User: The target is a cyclic nucleotide-binding domain-containing protein from the FCB group.

Target sequence: MSDDKMLKGHDVFRSLSVDQAKELSRFSSVKQFMANETIFEYNDAAGHVYMLMEGLVNLRLPATEQDFSLVISRIEKGELFGLSPLLDSERYTATAQCVESTEVLSIEAKPFRELLRNNCMVDFNMMNQVADIYFNRYIDVLKNLQGVVGQISLIR

Starting minibinder: MEEEILKIIDELYDEFIEDLQFYLNFVKDKVTNPELAKEVEEFKDKVVKTLRSADEDNMVEVMEEVLEAVKEFVKKIKEDQ

Predicted complex (target, then binder):
């Protein structure tokens, strides 16, 4: 499994100065969740970016008419998720659900984007990295769904 | 069941296009040079048209090609800014 498919908080935060790290803490807070709790839902207004500190989180798409929910990514310790607002998207495009007891760093998206914008090392390179991860999740899900449809057609 | 999965595919494909437009608008807003901003707008229109012309047989291949083109385009915009 390729590690460059996930955005690590370490990679983003190591480029910050001491003053920038202090500023980050001003718009961040630690949040705790129990197993099976939802951090954000598909189509919620996207106001925060999250880093997983402890526990395990699934990103999943909602079922439309069946109790069928696709897990499109599993978020592990140190990884960032809820990335929509970094792409200036107004809404989350997945549901983040805790698999177990979970602790996250909740980061206000707007000031975080401004902090990253002022660090020129992260601005465009991070945008491409986020875009690569984000859009490949759509592609991978569509590939899997087309495979399922193909199997149904062969059975009939 | 099969028709419901096909509907989900169509919805996800539309969401991919919408999010890609948001992303390219975001890139355009970071560009200060008006000629580069026009290039971003023209590129956005081209990739959206390409994505909307895809069919069920090639939509994933088109998505992959467009994403690579977008990443290369954003690198070019960075270098030209």

Every structure and every effect on binding discussed here comes from computation rather than measurement.

The first variant carries L67->P and K71->Y in the binder's third helix. L67 rests against target F135, while K71 contacts target N128 and forms a salt bridge with target D132. What happens?

Reply: Predicted binding is reduced, so the starting design remains the baseline. Y71 hydrogen-bonds to the target backbone at A131 and D132 but cannot keep the salt bridge. P67 has no lasting target contact, and proline probably strains the helix too.

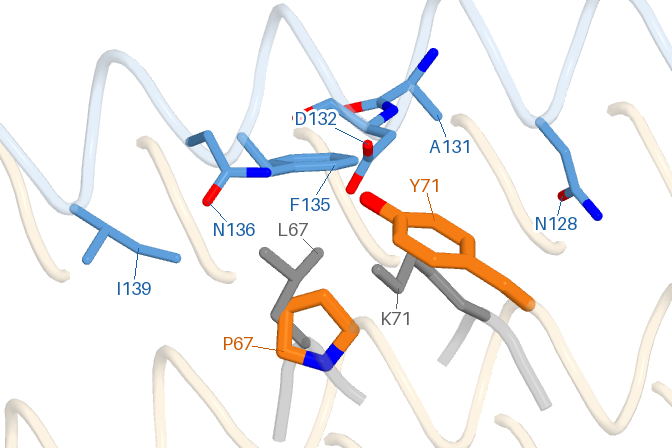
Binder mutations L67->P and K71->Y near target N128, A131, D132 and F135, with old side chains gray, new ones orange and target residues blue. Each close-up shows one of several predicted models, with close polar atoms joined by dashes; the description keeps to bonds found in a majority of the models.

User: What about D19->E and F22->N in the first helix? D19 hydrogen-bonds to target Y134 and Y138, and F22 only grazes target L87 and D88.

Reply: The modelled interface improves, and both mutations enter the baseline. E19 keeps the bond to target Y134 and trades Y138 for S89, plausibly thanks to its longer reach. N22 merely brushes target L87, but a polar group may suit this edge better than an underused ring. Their contributions cannot be separated.

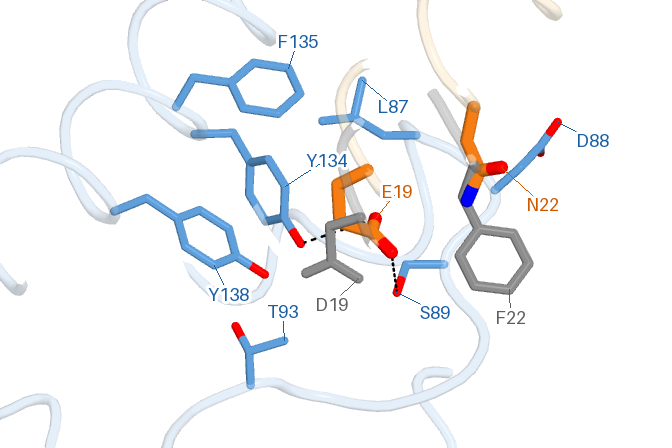
D19->E and F22->N beside target L87, S89, Y134 and Y138.

User: Next come E64->L and K71->L in the third helix. E64 touches target I139 and pairs with target K143, while K71 pairs with target D132.

Reply: This variant is a poorer predicted binder and is dropped. L64 still meets target I139, and L71 target N128 and D132, but both salt bridges disappear. Greasy side chains apparently make poor partners for these target charges.

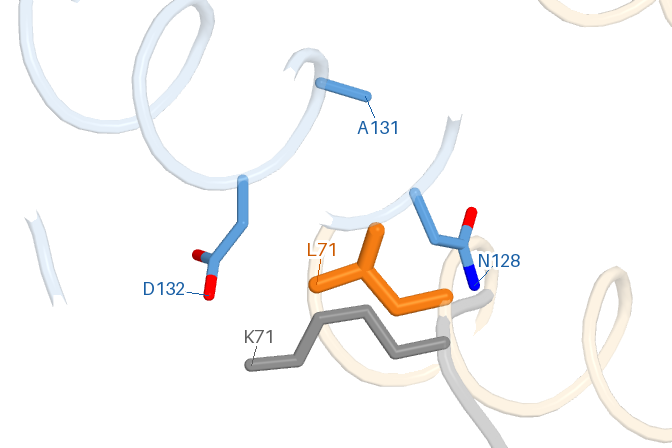
K71->L with target N128, A131 and D132.

User: And Y23->A with K78->H? Y23 lies among target L87, M127, A131 and F135 and hydrogen-bonds to the M127 backbone. K78 touches target M121 and F124.

Reply: The modelled interaction gets much weaker, so the baseline stands. A23 reaches only target F135, H78 only target F124, and binder K71 loses target N128. Emptying the hydrophobic space around position 23 is the likeliest cause, though H78 may contribute.

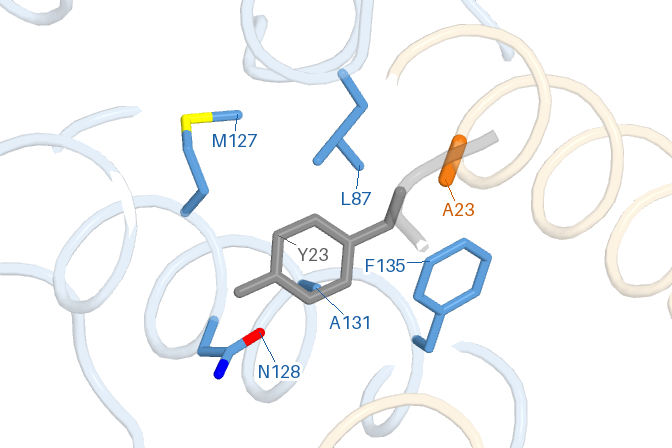
Y23->A facing target L87, M127, A131 and F135.

User: Suppose that same tyrosine changes by Y23->F, together with F26->W. One helical turn along, F26 currently contacts just target M127.

Reply: The pair is expected to enhance affinity, and both join the baseline. F23 keeps the hydrophobic contacts, suggesting that the ring matters more than the hydroxyl's hydrogen bond. W26 spreads across target L86, L87, R113, M127 and V130. Its broader ring plausibly drives the gain, although it is not tested alone.

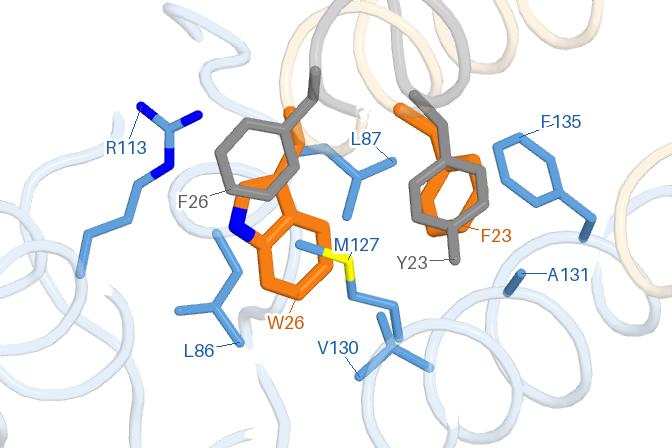
Y23->F and F26->W among target L86, L87, R113, M127, V130 and F135.

User: How about W26->F with V74->I? W26 covers that patch, and V74, in the third helix, sits against target F124 and N128.

Reply: Predicted binding is sharply reduced, and neither is kept. F26 touches only target D88 and M127, while I74 loses target F124. The smaller ring seems unable to span the patch, but isoleucine may share the blame.

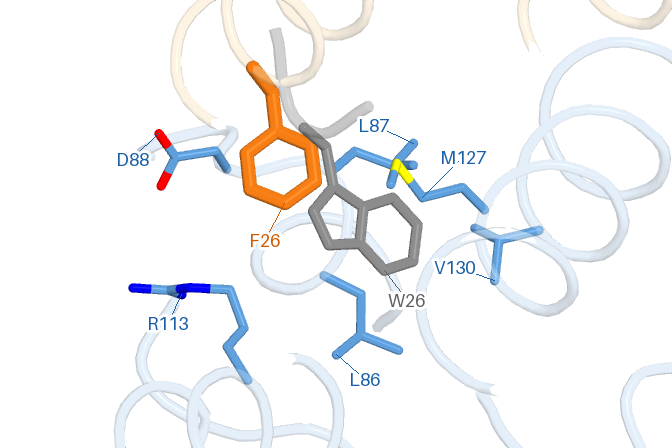
W26->F with target L86, L87, D88, R113, M127 and V130.

User: Now L12->Y and E15->T, in the first helix. L12 nestles against target L61, Y138 and L142, and E15 hydrogen-bonds to target Y42 and Y138.

Reply: The modelled interface deteriorates, leaving the baseline as it is. Y12 adds contacts with target I72 and V141, but T15 retains only a touch on target Y138. Threonine is probably too short for glutamate's hydrogen bonds, and the extra contacts at 12 do not guarantee a better fit.

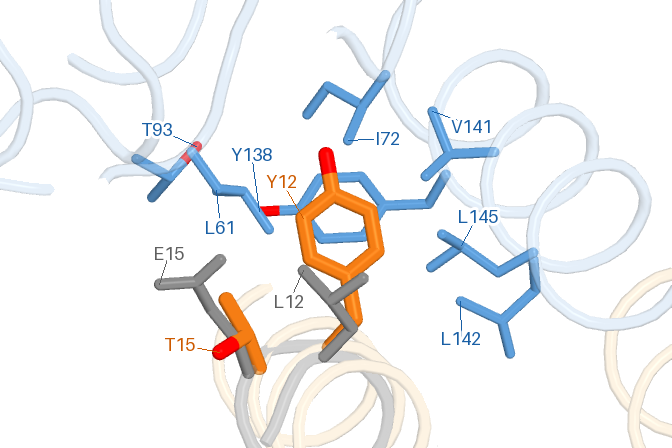
L12->Y and E15->T near target L61, I72, Y138, V141 and L142.

User: What do E19->D and K71->L do? E19 hydrogen-bonds to target S89 and Y134 and leans on T93 and F135. K71 has its salt bridge to target D132.

Reply: They are expected to reduce affinity greatly and are discarded. D19 gains a hydrogen bond to target Y138 but loses T93, and binder E15 loses its bond to target Y42. L71 again gives up the salt bridge. Shorter reach and lost charge pairing may both count.

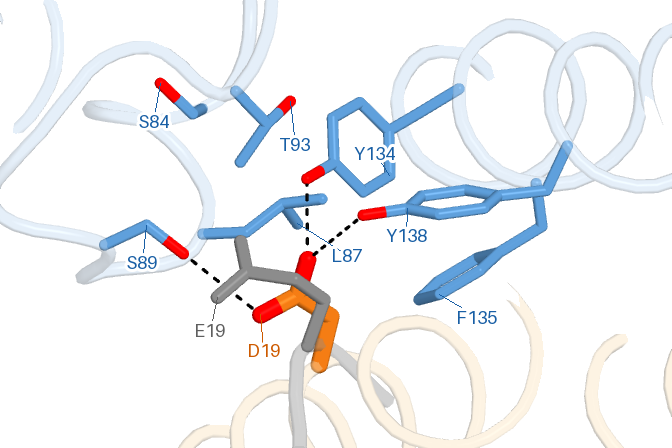
E19->D with target S89, T93, Y134 and Y138.

User: Consider E15->A and K30->H. E15 bonds to target Y42 and Y138. K30, late in the first helix, lies along target F124 and M127 and hydrogen-bonds to the target's V122 backbone.

Reply: The result is a far poorer predicted binder, so the baseline holds. A15 makes neither hydrogen bond. H30 touches target R117 and F124 but loses the backbone bond, and binder W26 slips off target L86 and R113. Both positions may need long polar side chains.

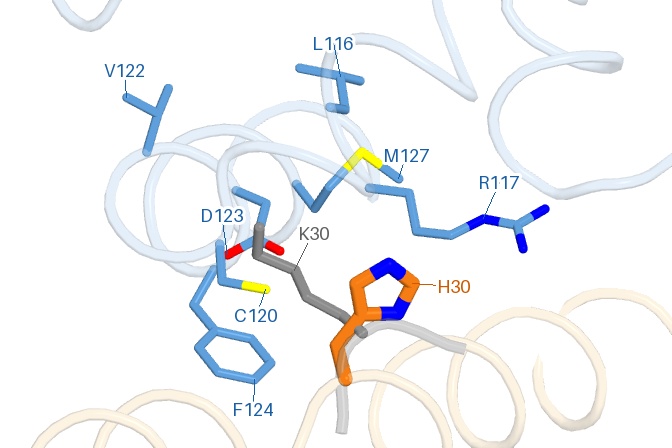
K30->H near target R117, V122, F124 and M127.

User: What if E19->D is paired with V74->T? E19 bridges target S89 and Y134, and V74 touches target F124 and N128.

Reply: The modelled interaction gets weaker, and this pair is also set aside. T74 preserves valine's contacts while making them more polar. D19 again trades target T93 for a bond to Y138. Both variants that restore aspartate fare worse, hinting that glutamate fits better, though neither isolates it.

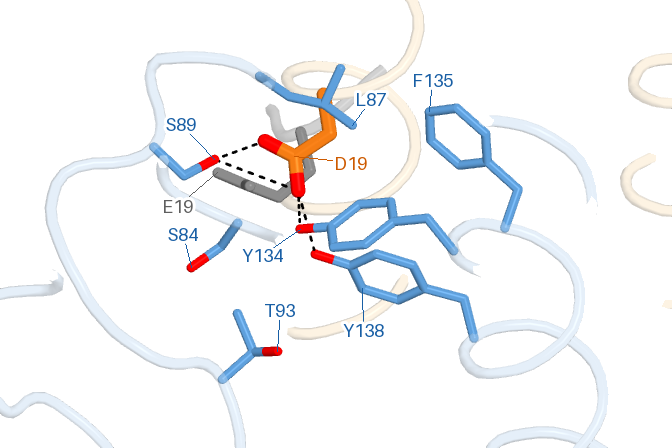
E19->D beside target S89, T93, Y134 and F135.

User: And V74->R with K78->R? V74 meets target F124 and N128, while K78 touches target F124 and hydrogen-bonds to N125.

Reply: Predicted binding is reduced, so nothing carries forward. R74 gains a hydrogen bond to target N128, while R78 loses the one to target N125. Binder N22 and F23 also shed contacts, so the bulky arginines may shift how the binder sits.

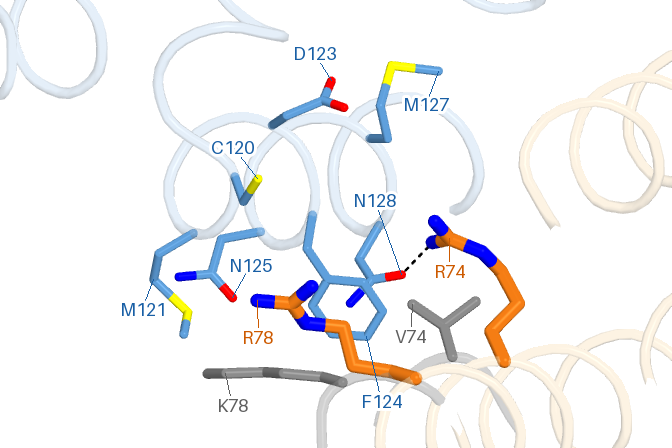
V74->R and K78->R against target F124, N125 and N128.

User: What about N22->A and V31->A? In the current baseline, N22 touches target L87 and hydrogen-bonds to S89. V31, in the loop after the first helix, only skims target F124.

Reply: The modelled interface deteriorates markedly, and both are rejected. A22 loses the hydrogen bond, A31 has no stable target contact, and the salt bridge from binder D29 to target R113 disappears. Asparagine's amide probably matters, although V31 might also support the binder's own fold.

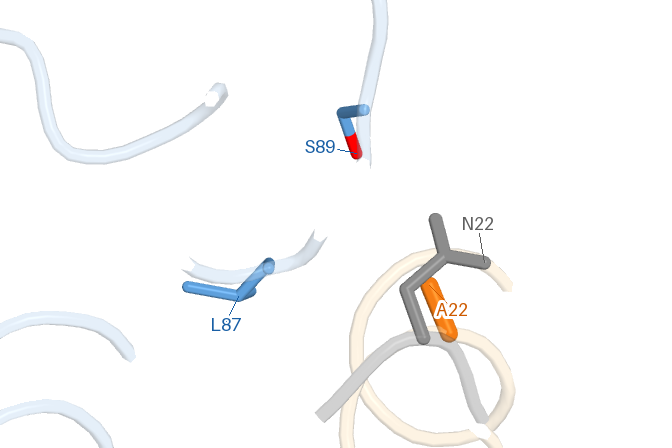
N22->A next to target L87 and S89.

User: Next are L12->I and E64->Y. L12 contacts target L61, Y138 and L142, and E64 pairs with target K143.

Reply: A large reduction in affinity is expected, so the baseline stays. I12 loses target Y138, as does the hydrogen bond from binder E15. Y64 keeps target I139 but lacks the salt bridge. Leucine's branching pattern and glutamate's charge may each be important.

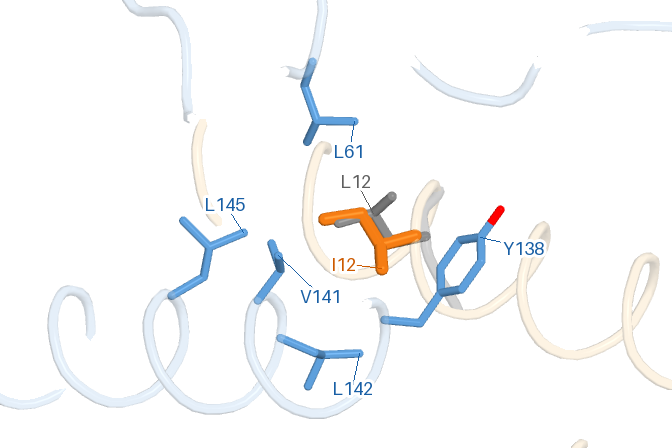
L12->I with target L61, Y138 and L142.

User: How do L12->R and F16->R fare? L12 sits against target L61, Y138 and L142, and F16, a turn further on, against target F135, Y138 and I139.

Reply: Predicted binding is greatly reduced, and the variant is dropped. The binder cannot be placed reliably, so its new contacts are unknown. Burying positive charges against this hydrophobic surface is probably too costly.

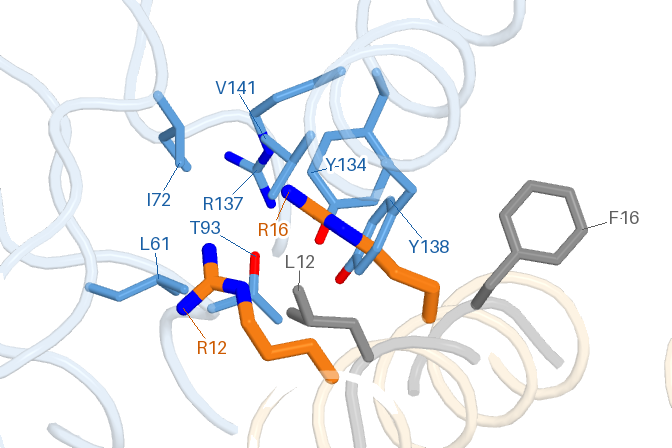
L12->R and F16->R, overlaid on the baseline's pose, near target L61, Y134, R137 and Y138.

User: Then E4->P and M63->A? E4, early in the first helix, brushes target T64 and Q66. M63, in the third, contacts target Y138, I139 and L142.

Reply: The modelled interaction gets weaker, and neither is adopted. A63 reaches only target I139, and binder Y13 loses target L142, suggesting that methionine fills a gap between the helices and the target. P4 makes no consistent contact and may also disturb its helix.

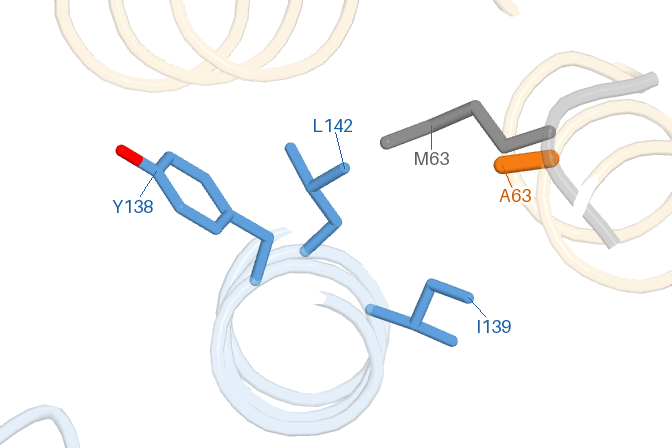
M63->A facing target Y138, I139 and L142.

User: What of V70->I and K75->Q, both in the third helix? Each original residue only grazes target N128.

Reply: Predicted binding is essentially unchanged, and the baseline is retained. I70 still skims target N128, and Q75 skims target N125 and N128. These positions seem peripheral enough to tolerate mild substitutions.

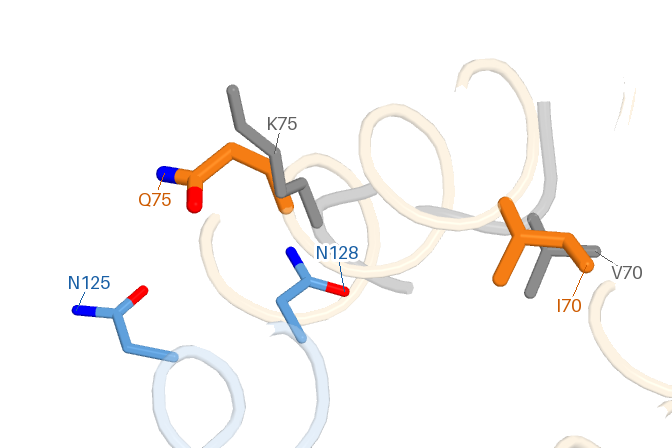
V70->I and K75->Q near target N125 and N128.

User: And N22->R with V74->M? N22 touches target L87 and bonds to S89, while V74 lies against target F124 and N128.

Reply: This is a much poorer predicted binder and goes no further. R22 swaps the hydrogen bond to target S89 for one to the D88 backbone. M74 keeps valine's partners, but nearby binder L67 and K71 lose contacts. Longer side chains may crowd these sites, though the contacts do not fully explain so large a drop.

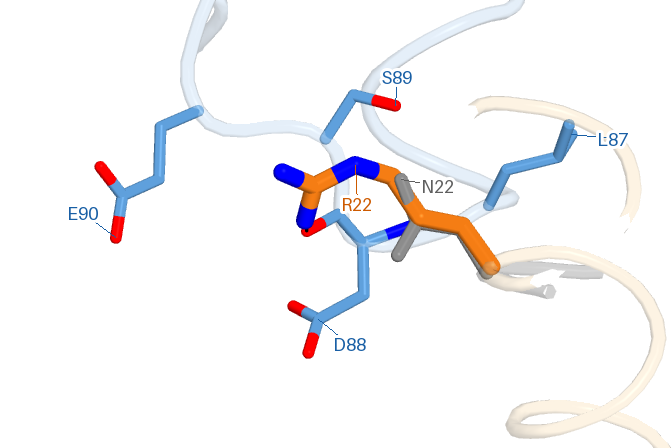
N22->R beside target L87, D88 and S89.

User: What happens with W26->E and M63->N? W26 covers target L86, L87, R113, M127 and V130, and M63 meets target Y138, I139 and L142.

Reply: The modelled interface deteriorates severely, so the baseline holds. E26 forms salt bridges with target R113 and R117, but sits near the like-charged target D88 and keeps only M127 of the hydrophobic patch. N63 retains just target I139. New charge pairs apparently cannot repay the hydrophobic contact lost at both sites.

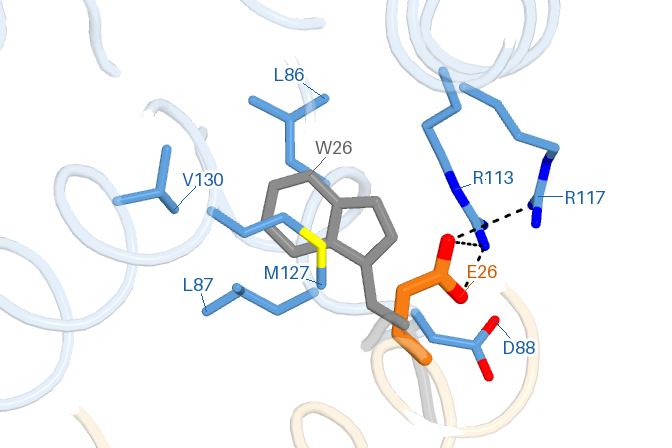
W26->E among target L87, D88, R113, R117 and M127.

User: How about E2->N and N22->S? E2, at the start of the first helix, touches target V149. N22 contacts target L87 and bonds to S89.

Reply: They are expected to reduce affinity and are not kept. N2 touches target I152 instead, while S22 only brushes target L87 and S89. Serine may be too short to hold the hydrogen bond, though the change at position 2 could also contribute.

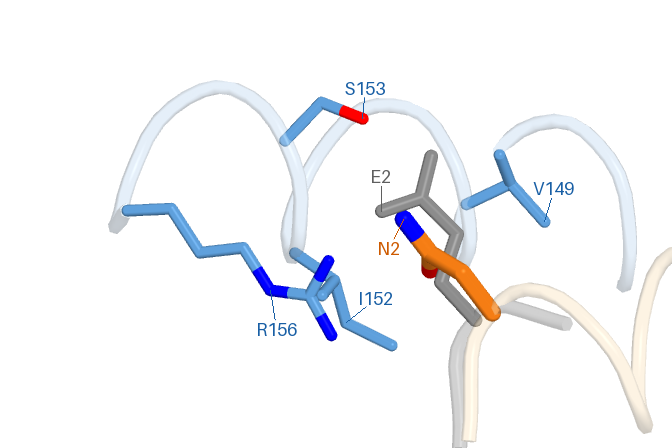
E2->N near target V149 and I152.

User: Which design comes out best, and what does this target want from a binder?

Reply: The best carries D19->E, F22->N, Y23->F and F26->W. It is a far better predicted binder than the start, with a confidently modelled interface.

Final sequence: MEEEILKIIDELYDEFIEELQNFLNWVKDKVTNPELAKEVEEFKDKVVKTLRSADEDNMVEVMEEVLEAVKEFVKKIKEDQ

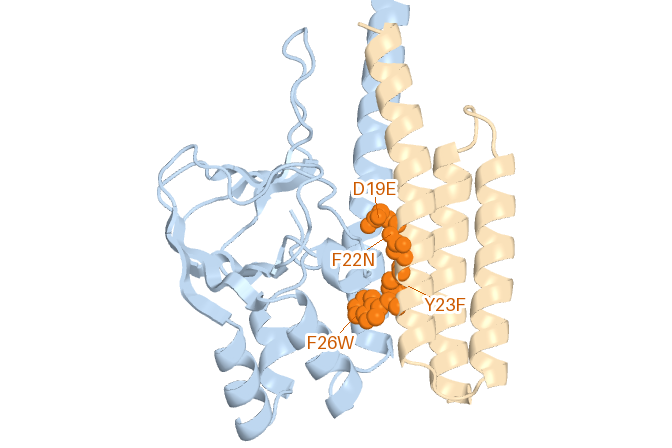
The whole final complex, with the target pale blue, the binder pale orange and side chains that differ from the start as orange spheres.

Mutations came in pairs, so individual preferences are inferences. The predictions favor a hydrophobic core in which binder L12, F16, M63 and L67 cover target F135, Y138, I139 and L142. Alongside it they favor an aromatic ring at binder position 23 and tryptophan at 26, spanning the patch around target L87 and M127.

Around that core, they favor polar side chains of the right length: binder E15 for target Y42 and Y138, E19 for target S89 and Y134, N22 for target S89, and K30 for the target's V122 backbone. Binder E64 and K71 supply opposite charges for target K143 and D132, while compact V74 and long K78 suit the surface near target F124. Binder positions 70 and 75 appear tolerant of mild changes.

The predictions argue against shrinking the core side chains, placing charges or proline among them, giving up the salt bridges at 64 and 71, or enlarging position 74.